# Mutating a minibinder against the helical face of a DjlA-type domain

The surface covered by this 84-residue minibinder was mostly one helix of the target, where a strip of leucine, valine, phenylalanine and alanine ran between glutamates. Arginines on another helix lay at one edge. The target was a co-chaperone DjlA N-terminal domain-containing protein from Alphaproteobacteria, and the sequence used may be just one domain of it.

Target sequence: MLQGPAAGETPDKECEKLAAAALMVEVAAHDGEVSRVERERILHLLEHRLGLSQEEALELFVEALAAQSEANHILGFTRRIKDHFDDAGRENILELMWEVVFADGKEDAYESNLMRRVAGLLYISDLRSGQIRKTVQVRHAD

Starting binder: NAEGDDIPYEELLRLIKRLFRRVVRFYRENIGKYPDRLERMVEKFLRFVDAMMKLAAPSERKKFRKIKKKAKKKLLKLVKLMKQ

In silico complex, binder last:
Amino acid sequence: MLQGPAAGETPDKECEKLAAAALMVEVAAHDGEVSRVERERILHLLEHRLGLSQEEALELFVEALAAQSEANHILGFTRRIKDHFDDAGRENILELMWEVVFADGKEDAYESNLMRRVAGLLYISDLRSGQIRKTVQVRHAD
Amino acid sequence: NAEGDDIPYEELLRLIKRLFRRVVRFYRENIGKYPDRLERMVEKFLRFVDAMMKLAAPSERKKFRKIKKKAKKKLLKLVKLMKQ
């Protein structure tokens, strides 16, 4: 197998980081476009939360944009996350998505529906998802 | 839409060149092996260039279309050679 967890591979492999980036882009995109504010927030999170250099973050962001055109891409990315992350890791990814949602203000109906769907696909209960959302929302209210 | 906030052409060009070299390196290191994987890498590279054009200033998109066309021709030739 040319990808997946071979001997010596870690959970932070590029495949897992791509899945996280793709979900952040998905929640940010409206009609296939990501605003400058959301782009800058995603790049910041990729650099500082996923430990990427500026060039690595840009590469991953563009790869995530390229992945949006594929049918069922959300299902594929959530499956990869479930396969490679424990509960805490899956919750961290949902938190990153909430960070993008609140980057330019208020959550809209599209974002609310998408976040609920992703949380379900990642086996995150409504209670835990609401707790994560509240934590992120409070940080941005300040 | 104000596109003065687009990613600079030179930064995007550096990224394209790096990814192109990565595909060529795979070919050279695996001559006669894995032509299907090389083909998938070429397809991914071309989609990557398409995504990059969305981040470039509109005046620069013509340059990227030329780069894509030239790179596609070269990389598809490598796929054919690998299948022989």
């Amino acid at each position: 197998m040319l990808q997946g967890p071979a001997a010596g591979e870690t959970p932070d492999k590029e495949c897992e980081k791509l899945a996280a980036a793709a979900l952040m882009v998905e929640v940010a995109a409206h009609d296939g476009e990501v605003s400058r504010v959301e782009r800058e927030r995603i790049l910041h999170l990729l650099e500082h939360r996923l430990g990427l250099s500026q060039e690595e973050a840009l590469e991953l962001f563009v790869e995530a944009l390229a992945a949006q055109s594929e049918a069922n891409h959300i299902l594929g990315f959530t499956r990869r996350i479930k396969d490679h992350f424990d509960d805490a890791g899956r919750e961290n990814i949902l938190e990153l998505m909430w960070e993008v949602v609140f980057a330019d203000g208020k959550e809209d109906a599209y974002e609310s529906n998408l976040m609920r769907r992703v949380a379900g696909l990642l086996y995150i209960s409504d209670l835990r998802s609401g707790q994560i959302r509240k934590t992120v929302q409070v940080r941005h209210a300040d | 839409n104000a596109e003065g906030d687009d990613i600079p052409y030179e930064e995007l060009l550096r990224l394209i060149k790096r990814l192109f070299r990565r595909v060529v390196r795979f070919y050279r290191e695996n001559i006669g092996k894995y032509p299907d994987r090389l083909e998938r890498m070429v397809e991914k590279f071309l989609r990557f260039v398409d995504a990059m054009m969305k981040l470039a200033a509109p005046s620069e998109r013509k340059k990227f279309r030329k780069i894509k066309k030239k790179a596609k021709k070269k990389l598809l030739k490598l796929v054919k050679l690998m299948k022989q």

In the starting complex, the binder's N-terminal loop reached target R36 and R39. Its first helix laid L15 against target L58 and paired R14, R18 and R22 with the acidic patch of target E55 and E59. Its second helix placed F48, A51, M52 and L55 over the strip around target V62.

Every structure here was computed, and every verdict on binding came from a prediction about the interface, with nothing measured. Each mutant was made from the incumbent, meaning the best design so far, and compared with it.

## A51→V

Binder A51, on the second helix, rested against target L65 and A66. Replacing it with valine gave a large predicted gain, and the mutant became the incumbent.

V51 kept both contacts and also reached target V62, so its extra methyl groups probably filled space that alanine had left open. Elsewhere, binder R18 gained a hydrogen bond to the backbone of target E55, binder L19 met target E59, and binder F48 met target A66.

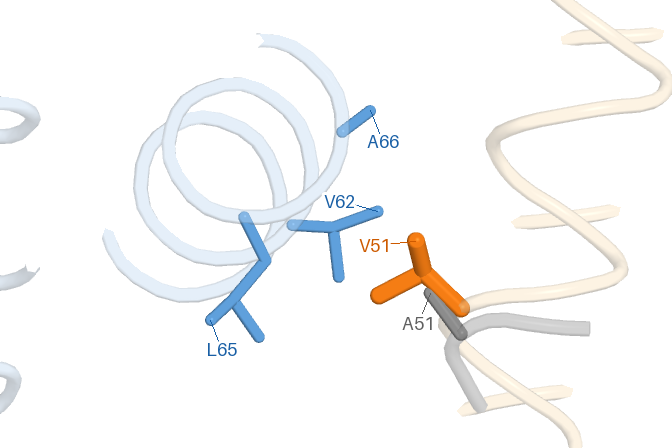
A51→V beside target V62, L65 and A66, with the old side chain in gray, the new one in orange and target residues in blue. These views use one predicted model apiece and draw its polar contacts as dashes; the description keeps to bonds found in a majority of the models.

## L15→V

In the new incumbent, L15 on the first helix touched target L58, E59 and V62. With valine there, computed binding went down sharply, and leucine stayed.

V15 still met target L58 and E59 but fell short of V62. Binder L12 and R14 picked up packing against target L58 and E55, respectively, while binder R18 lost its salt bridge to target E55. Leucine's extra length probably helped seat this helix across the strip.

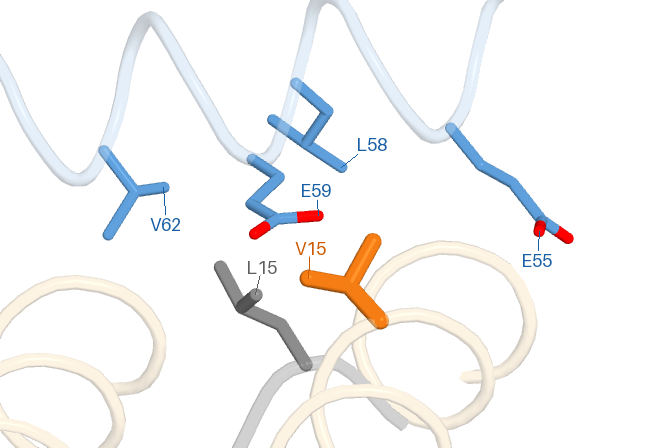
L15→V with target E55, L58, E59 and V62.

## M52→R

Binder M52, on the second helix, lay against target V62. The arginine mutant ranked far lower and was dropped.

The model could not place it reliably, so there were no new contacts to read. A likely cause was the cost of burying a charged group against valine, which offers nothing to replace the water lost.

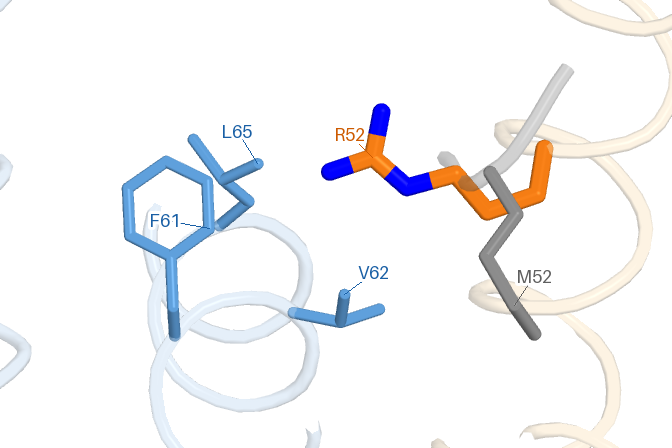
M52→R near target F61, V62 and L65.

## D6→T

D6, in the binder's N-terminal loop, only grazed target R39. Changing it to threonine brought a large predicted loss, so aspartate was retained.

T6 grazed the same arginine, and the contacts did not explain the result. The negative charge may have mattered near the target's arginines, or aspartate may have favored a useful loop shape.

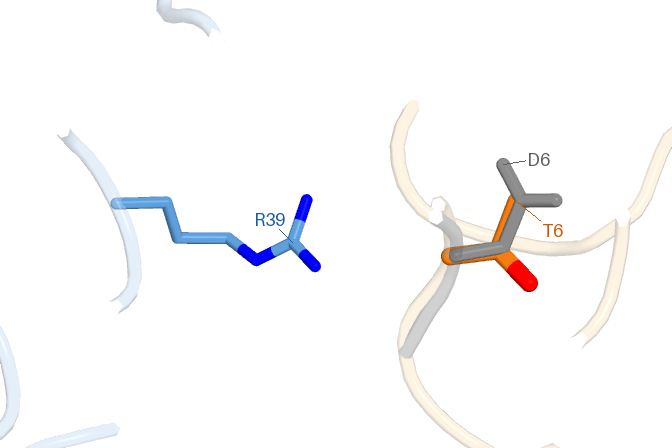
D6→T next to target R39.

## L55→F

Binder L55, on the second helix, sat against target F61 and L65. Phenylalanine in its place was predicted to destabilize the complex severely and was not kept.

No dependable binding arrangement emerged. Both side chains are hydrophobic, which suggested a problem of shape: a broad, rigid ring may not have fitted where leucine did.

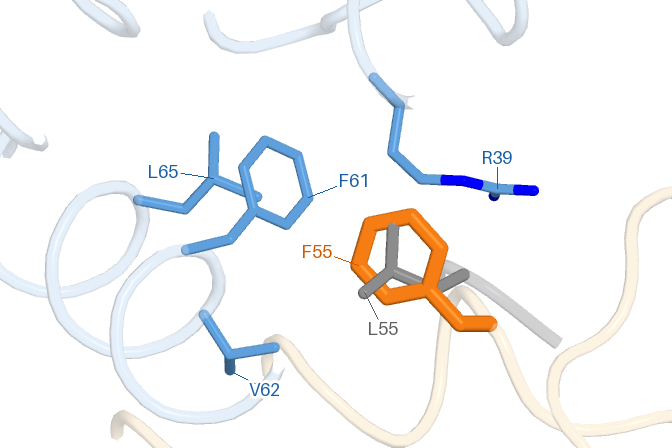
L55→F with target R39, F61, V62 and L65.

## R22→Y

R22 on the binder's first helix formed a salt bridge with target E59. The tyrosine mutant was much less likely to bind, by the model, and the incumbent stood.

Its position on the target was uncertain. Tyrosine can donate a hydrogen bond but has no positive charge, so it was probably a poor substitute opposite this acidic patch.

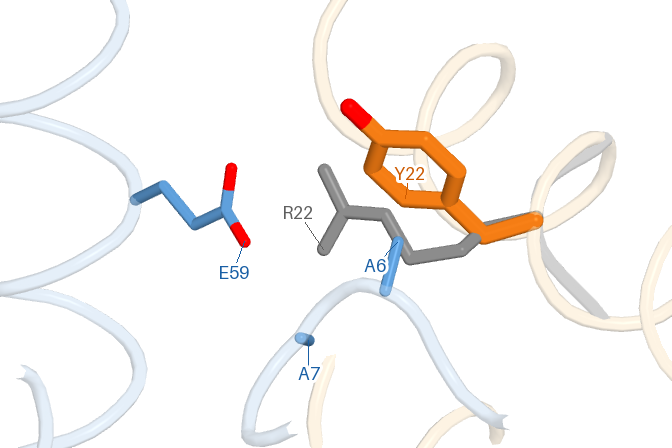
R22→Y laid onto the earlier design's pose, near target A6, A7 and E59.

## K44→P

Binder K44, in the second helix, leaned on target E63 and formed a salt bridge with it. Proline sent computed binding steeply down, and lysine remained.

The prediction gave no trustworthy complex. Proline removed the charge and also lacks the backbone NH needed for helical hydrogen bonding, so it may have distorted the helix that carried much of the hydrophobic interface.

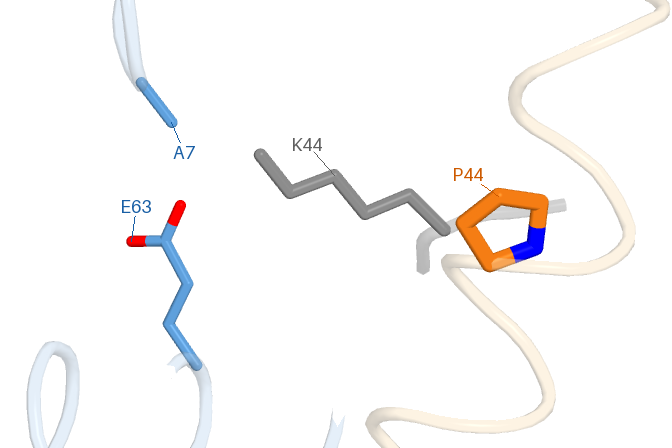
K44→P superimposed on the earlier design's pose, with target A7 and E63.

## F26→N

Binder F26, on the first helix, touched G4 and P5 near the target's N-terminus. With asparagine there, the mutant ranked lower and was set aside.

N26 made no consistent contact with the target. Aromatic rings often pack well on proline and on the exposed backbone of glycine, and a small polar amide probably could not provide that surface.

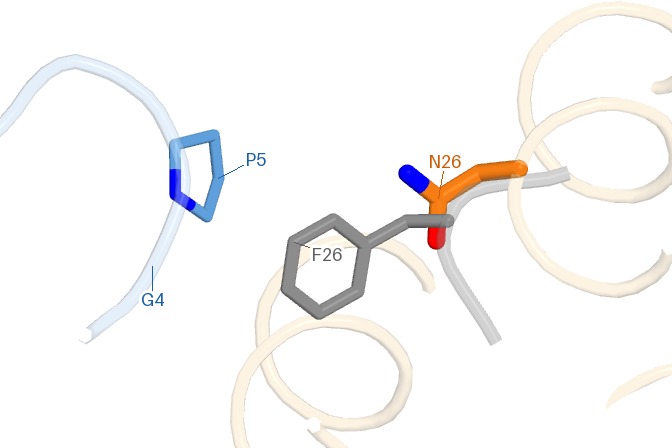
F26→N beside target G4 and P5.

## I7→H

I7, in the binder's loop, nestled against target R39 and L58. Histidine produced a large predicted loss, leaving the incumbent in place.

The model did not settle on a binding mode. Isoleucine suits both a leucine and the aliphatic stem of an arginine, and a flat, polar ring probably anchored the loop less well between them.

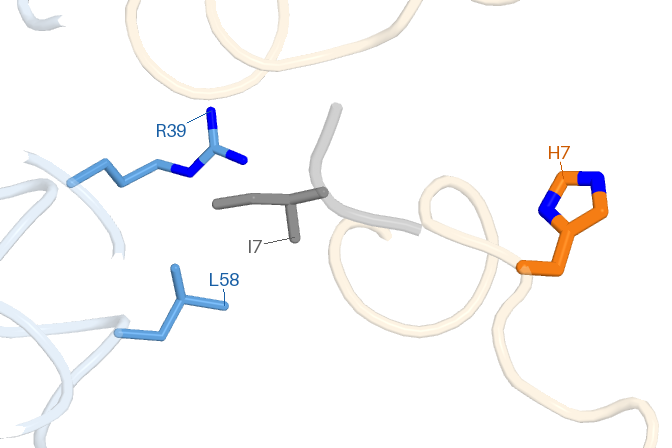
I7→H overlaid on the earlier design's pose, with target R39 and L58.

## M53→I

Binder M53 belonged to the second helix but had no lasting contact with the target. Computed binding went up with isoleucine, and the mutation was carried forward alongside A51→V.

I53 had no regular target partner either. Binder K44 lost its packing on target E63, and binder R47 lost a salt bridge to target E70, so the contacts did not account for the gain. A change in the binder's own packing was one possibility.

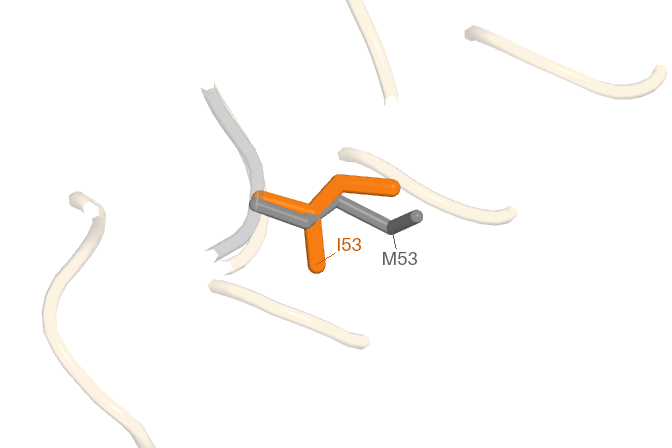
M53→I, with no target residue close enough to be drawn.

## L55→K

Binder L55, which contacted target F61 and L65, was next changed to lysine. This mutant ranked far below the new incumbent and was discarded.

It could not be docked with any certainty. Lysine would have brought a charge onto a nonpolar patch. Taken with the phenylalanine result, this suggested that the site needed both hydrophobicity and something close to leucine's shape.

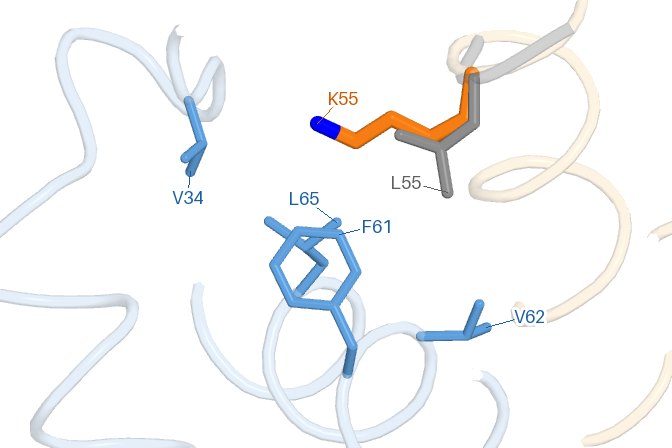
L55→K laid onto the earlier design's pose, near target V34, F61, V62 and L65.

## L15→V with I53 in place

Valine was tried again at binder position 15, where leucine still touched target L58, E59 and V62. The predicted loss was again large, and L15 was kept.

As before, V15 held on to target L58 and E59 but missed V62. Seeing the same gap in both backgrounds strengthened the inference that reach mattered here.

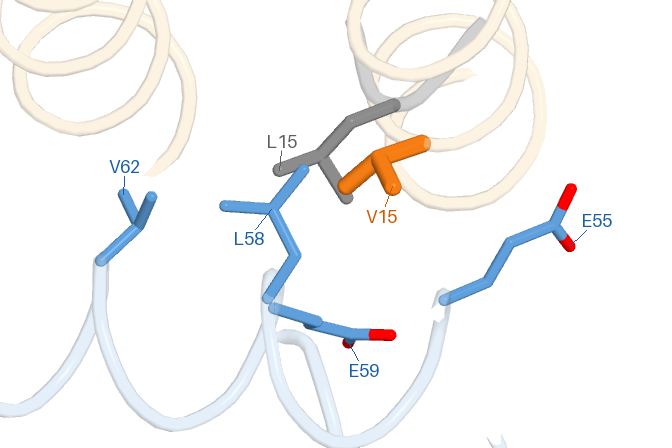
L15→V shown against target E55, L58, E59 and V62.

## F48→M

F48, on the binder's second helix, covered target V62, E63 and A66. Methionine was predicted to stabilize the complex, and it joined V51 and I53 in the incumbent.

M48 touched target V62 and E63 but not A66. Binder K44 regained its packing on target E63, while binder L55 lost touch with target L65. A flexible side chain may have let the helix settle more comfortably than the ring had, even though it covered less of the strip.

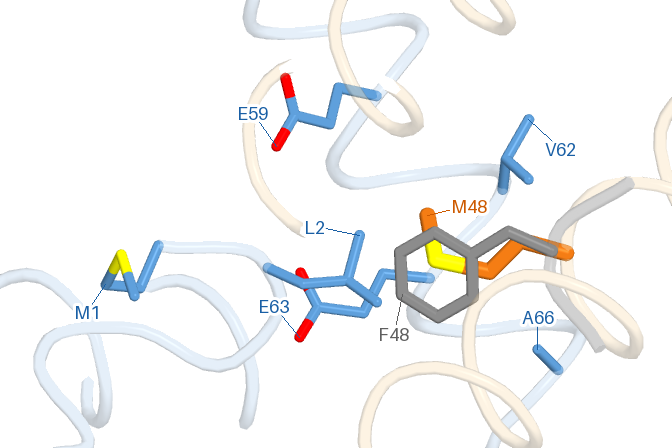
F48→M among target M1, L2, E59, V62, E63 and A66.

## A2→E

Binder A2, near the tip of the N-terminal loop, had no regular partner on the target. Glutamate left computed binding about where it was, so the incumbent was unchanged.

E2 found no stable partner either. This end of the chain was probably too mobile and exposed for an added charge to count.

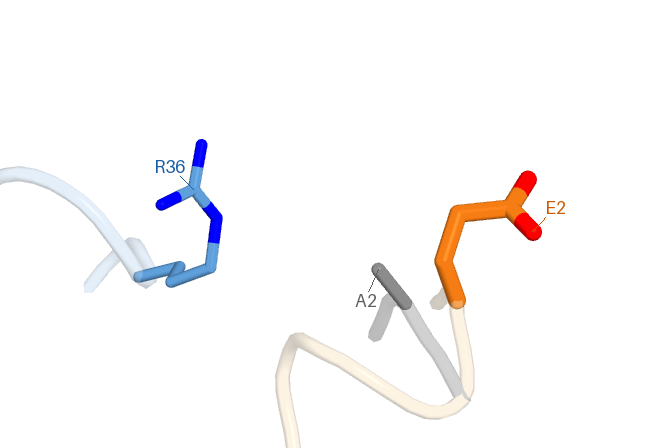
A2→E with target R36.

## K44→M

By this point binder K44 touched target L2 and E63, with a salt bridge to the latter. The methionine mutant ranked about level with the incumbent and was not adopted.

M44 kept the contact with target L2 and gave up E63. The salt bridge therefore looked dispensable, at least in this background, and backbone disruption became the likelier explanation for the earlier proline result.

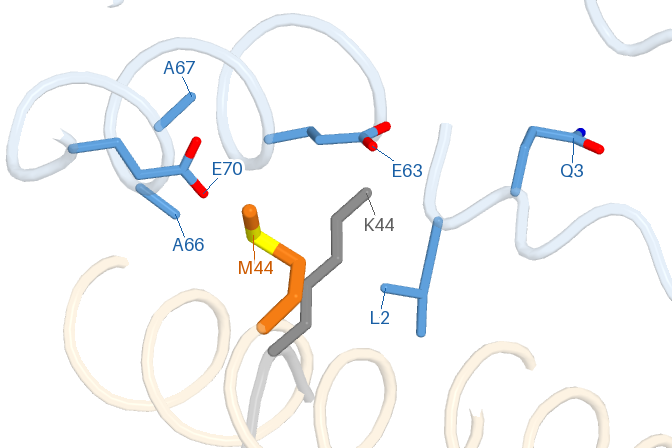
K44→M near target L2, Q3, E63, A66, A67 and E70.

## V23→I

V23, on the binder's first helix, did not consistently touch the target. With isoleucine the design was about as likely to bind, by the model, and valine stayed.

I23 gained no firm contact. The extra carbon was apparently accommodated without adding anything to the interface.

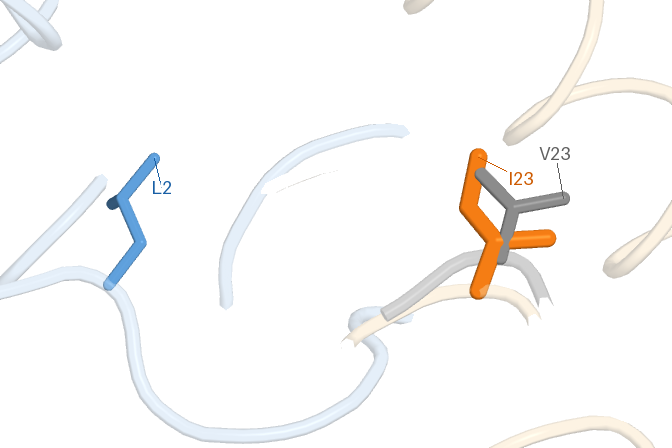
V23→I with target L2.

## E10→D

Binder E10, early in the first helix, made no sustained contact with the target. Shortening it to aspartate gave neither a clear predicted gain nor a loss, and the mutation was not carried forward.

D10 also stayed out of the interface. Keeping the same charge at such a position probably changed little for the target.

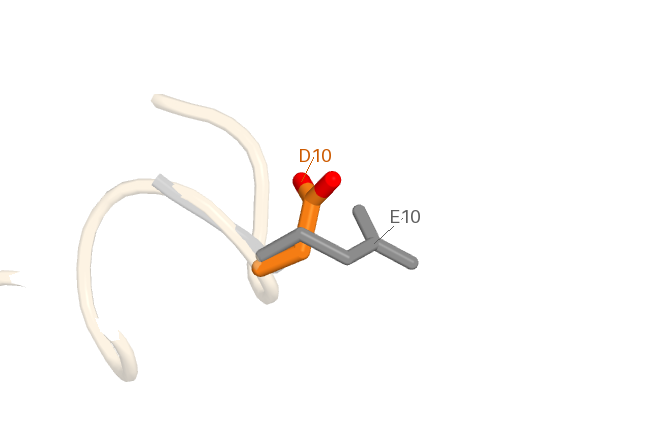
E10→D, with no target residue near enough to show.

## G4→E

The binder's G4, in the loop, lacked any persistent target contact. The glutamate mutant ranked about the same, so glycine remained.

E4 formed no lasting contact, and neighboring binder D5 lost its salt bridge to target R36. That particular ion pair may have contributed little, as is common for ones exposed to water.

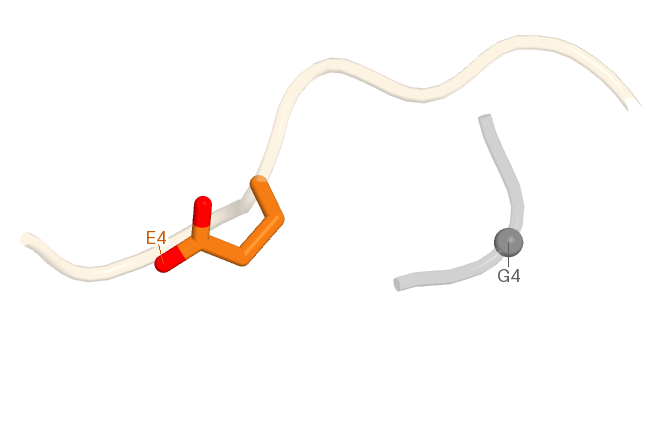
G4→E with the old binder laid onto the new pose and no target residue close enough to be drawn.

## R47→S

Binder R47, on the second helix, was again paired with target E70 in the incumbent. Serine left the predicted stability of the complex essentially unchanged, and arginine was retained.

S47 lost the salt bridge and only brushed target A66. This suggested that the pairing with target E70, at the rim of the site, was optional.

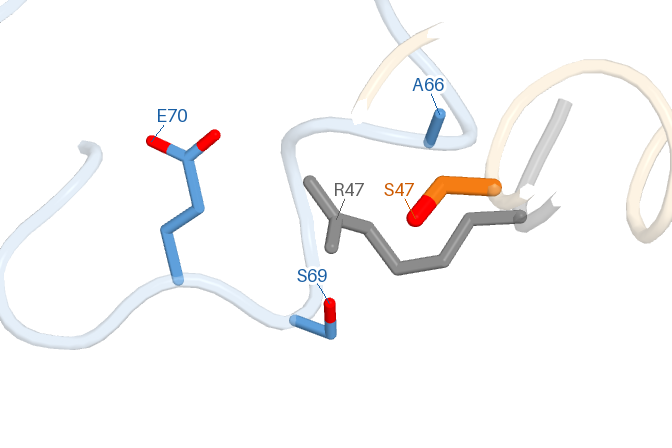
R47→S beside target A66, S69 and E70.

## A51→V/M53→I/F48→M

The best design overall carried A51→V/M53→I/F48→M, all on the second helix. It ranked far higher than the start, and its interface was predicted with confidence.

Final binder: NAEGDDIPYEELLRLIKRLFRRVVRFYRENIGKYPDRLERMVEKFLRMVDVMIKLAAPSERKKFRKIKKKAKKKLLKLVKLMKQ

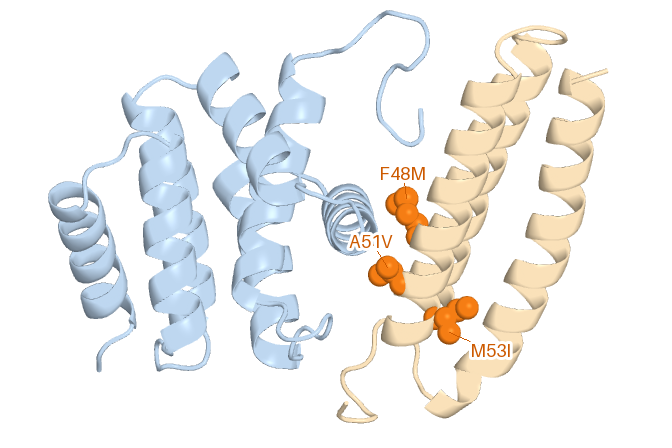
The whole final complex, with the target in pale blue, the binder in pale orange and the side chains that differ from the start as orange spheres.

## What this target wanted from a binder

The predictions favored well-fitted nonpolar side chains along the strip from target L58 to A66. Target V62 was its center, touched in the final design by binder L15, M48, V51 and M52. Size preferences were local: on the binder, valine outranked alanine at 51, leucine outranked valine at 15, and methionine outranked phenylalanine at 48. The model also preferred binder M52 to arginine and binder L55, against target F61, to either phenylalanine or lysine. Binder I53 was favored without any steady contact of its own.

Around the strip, the predictions favored keeping hydrophobic binder I7 against target R39 and L58, an aromatic ring at binder position 26, and aspartate at binder position 6, although the reason for the last was unclear. Binder R14, R18 and R22 supplied positive charge opposite target E55 and E59. Only R22 was mutated, and tyrosine there brought a large predicted loss. Salt bridges to target R36, E63 and E70 could each be lost with little computed effect.

The things to avoid, by the model, were charges on the hydrophobic strip, a ring or a shorter side chain where leucine already fitted, polar replacements for the outlying hydrophobic contacts, and proline within the binder's second helix.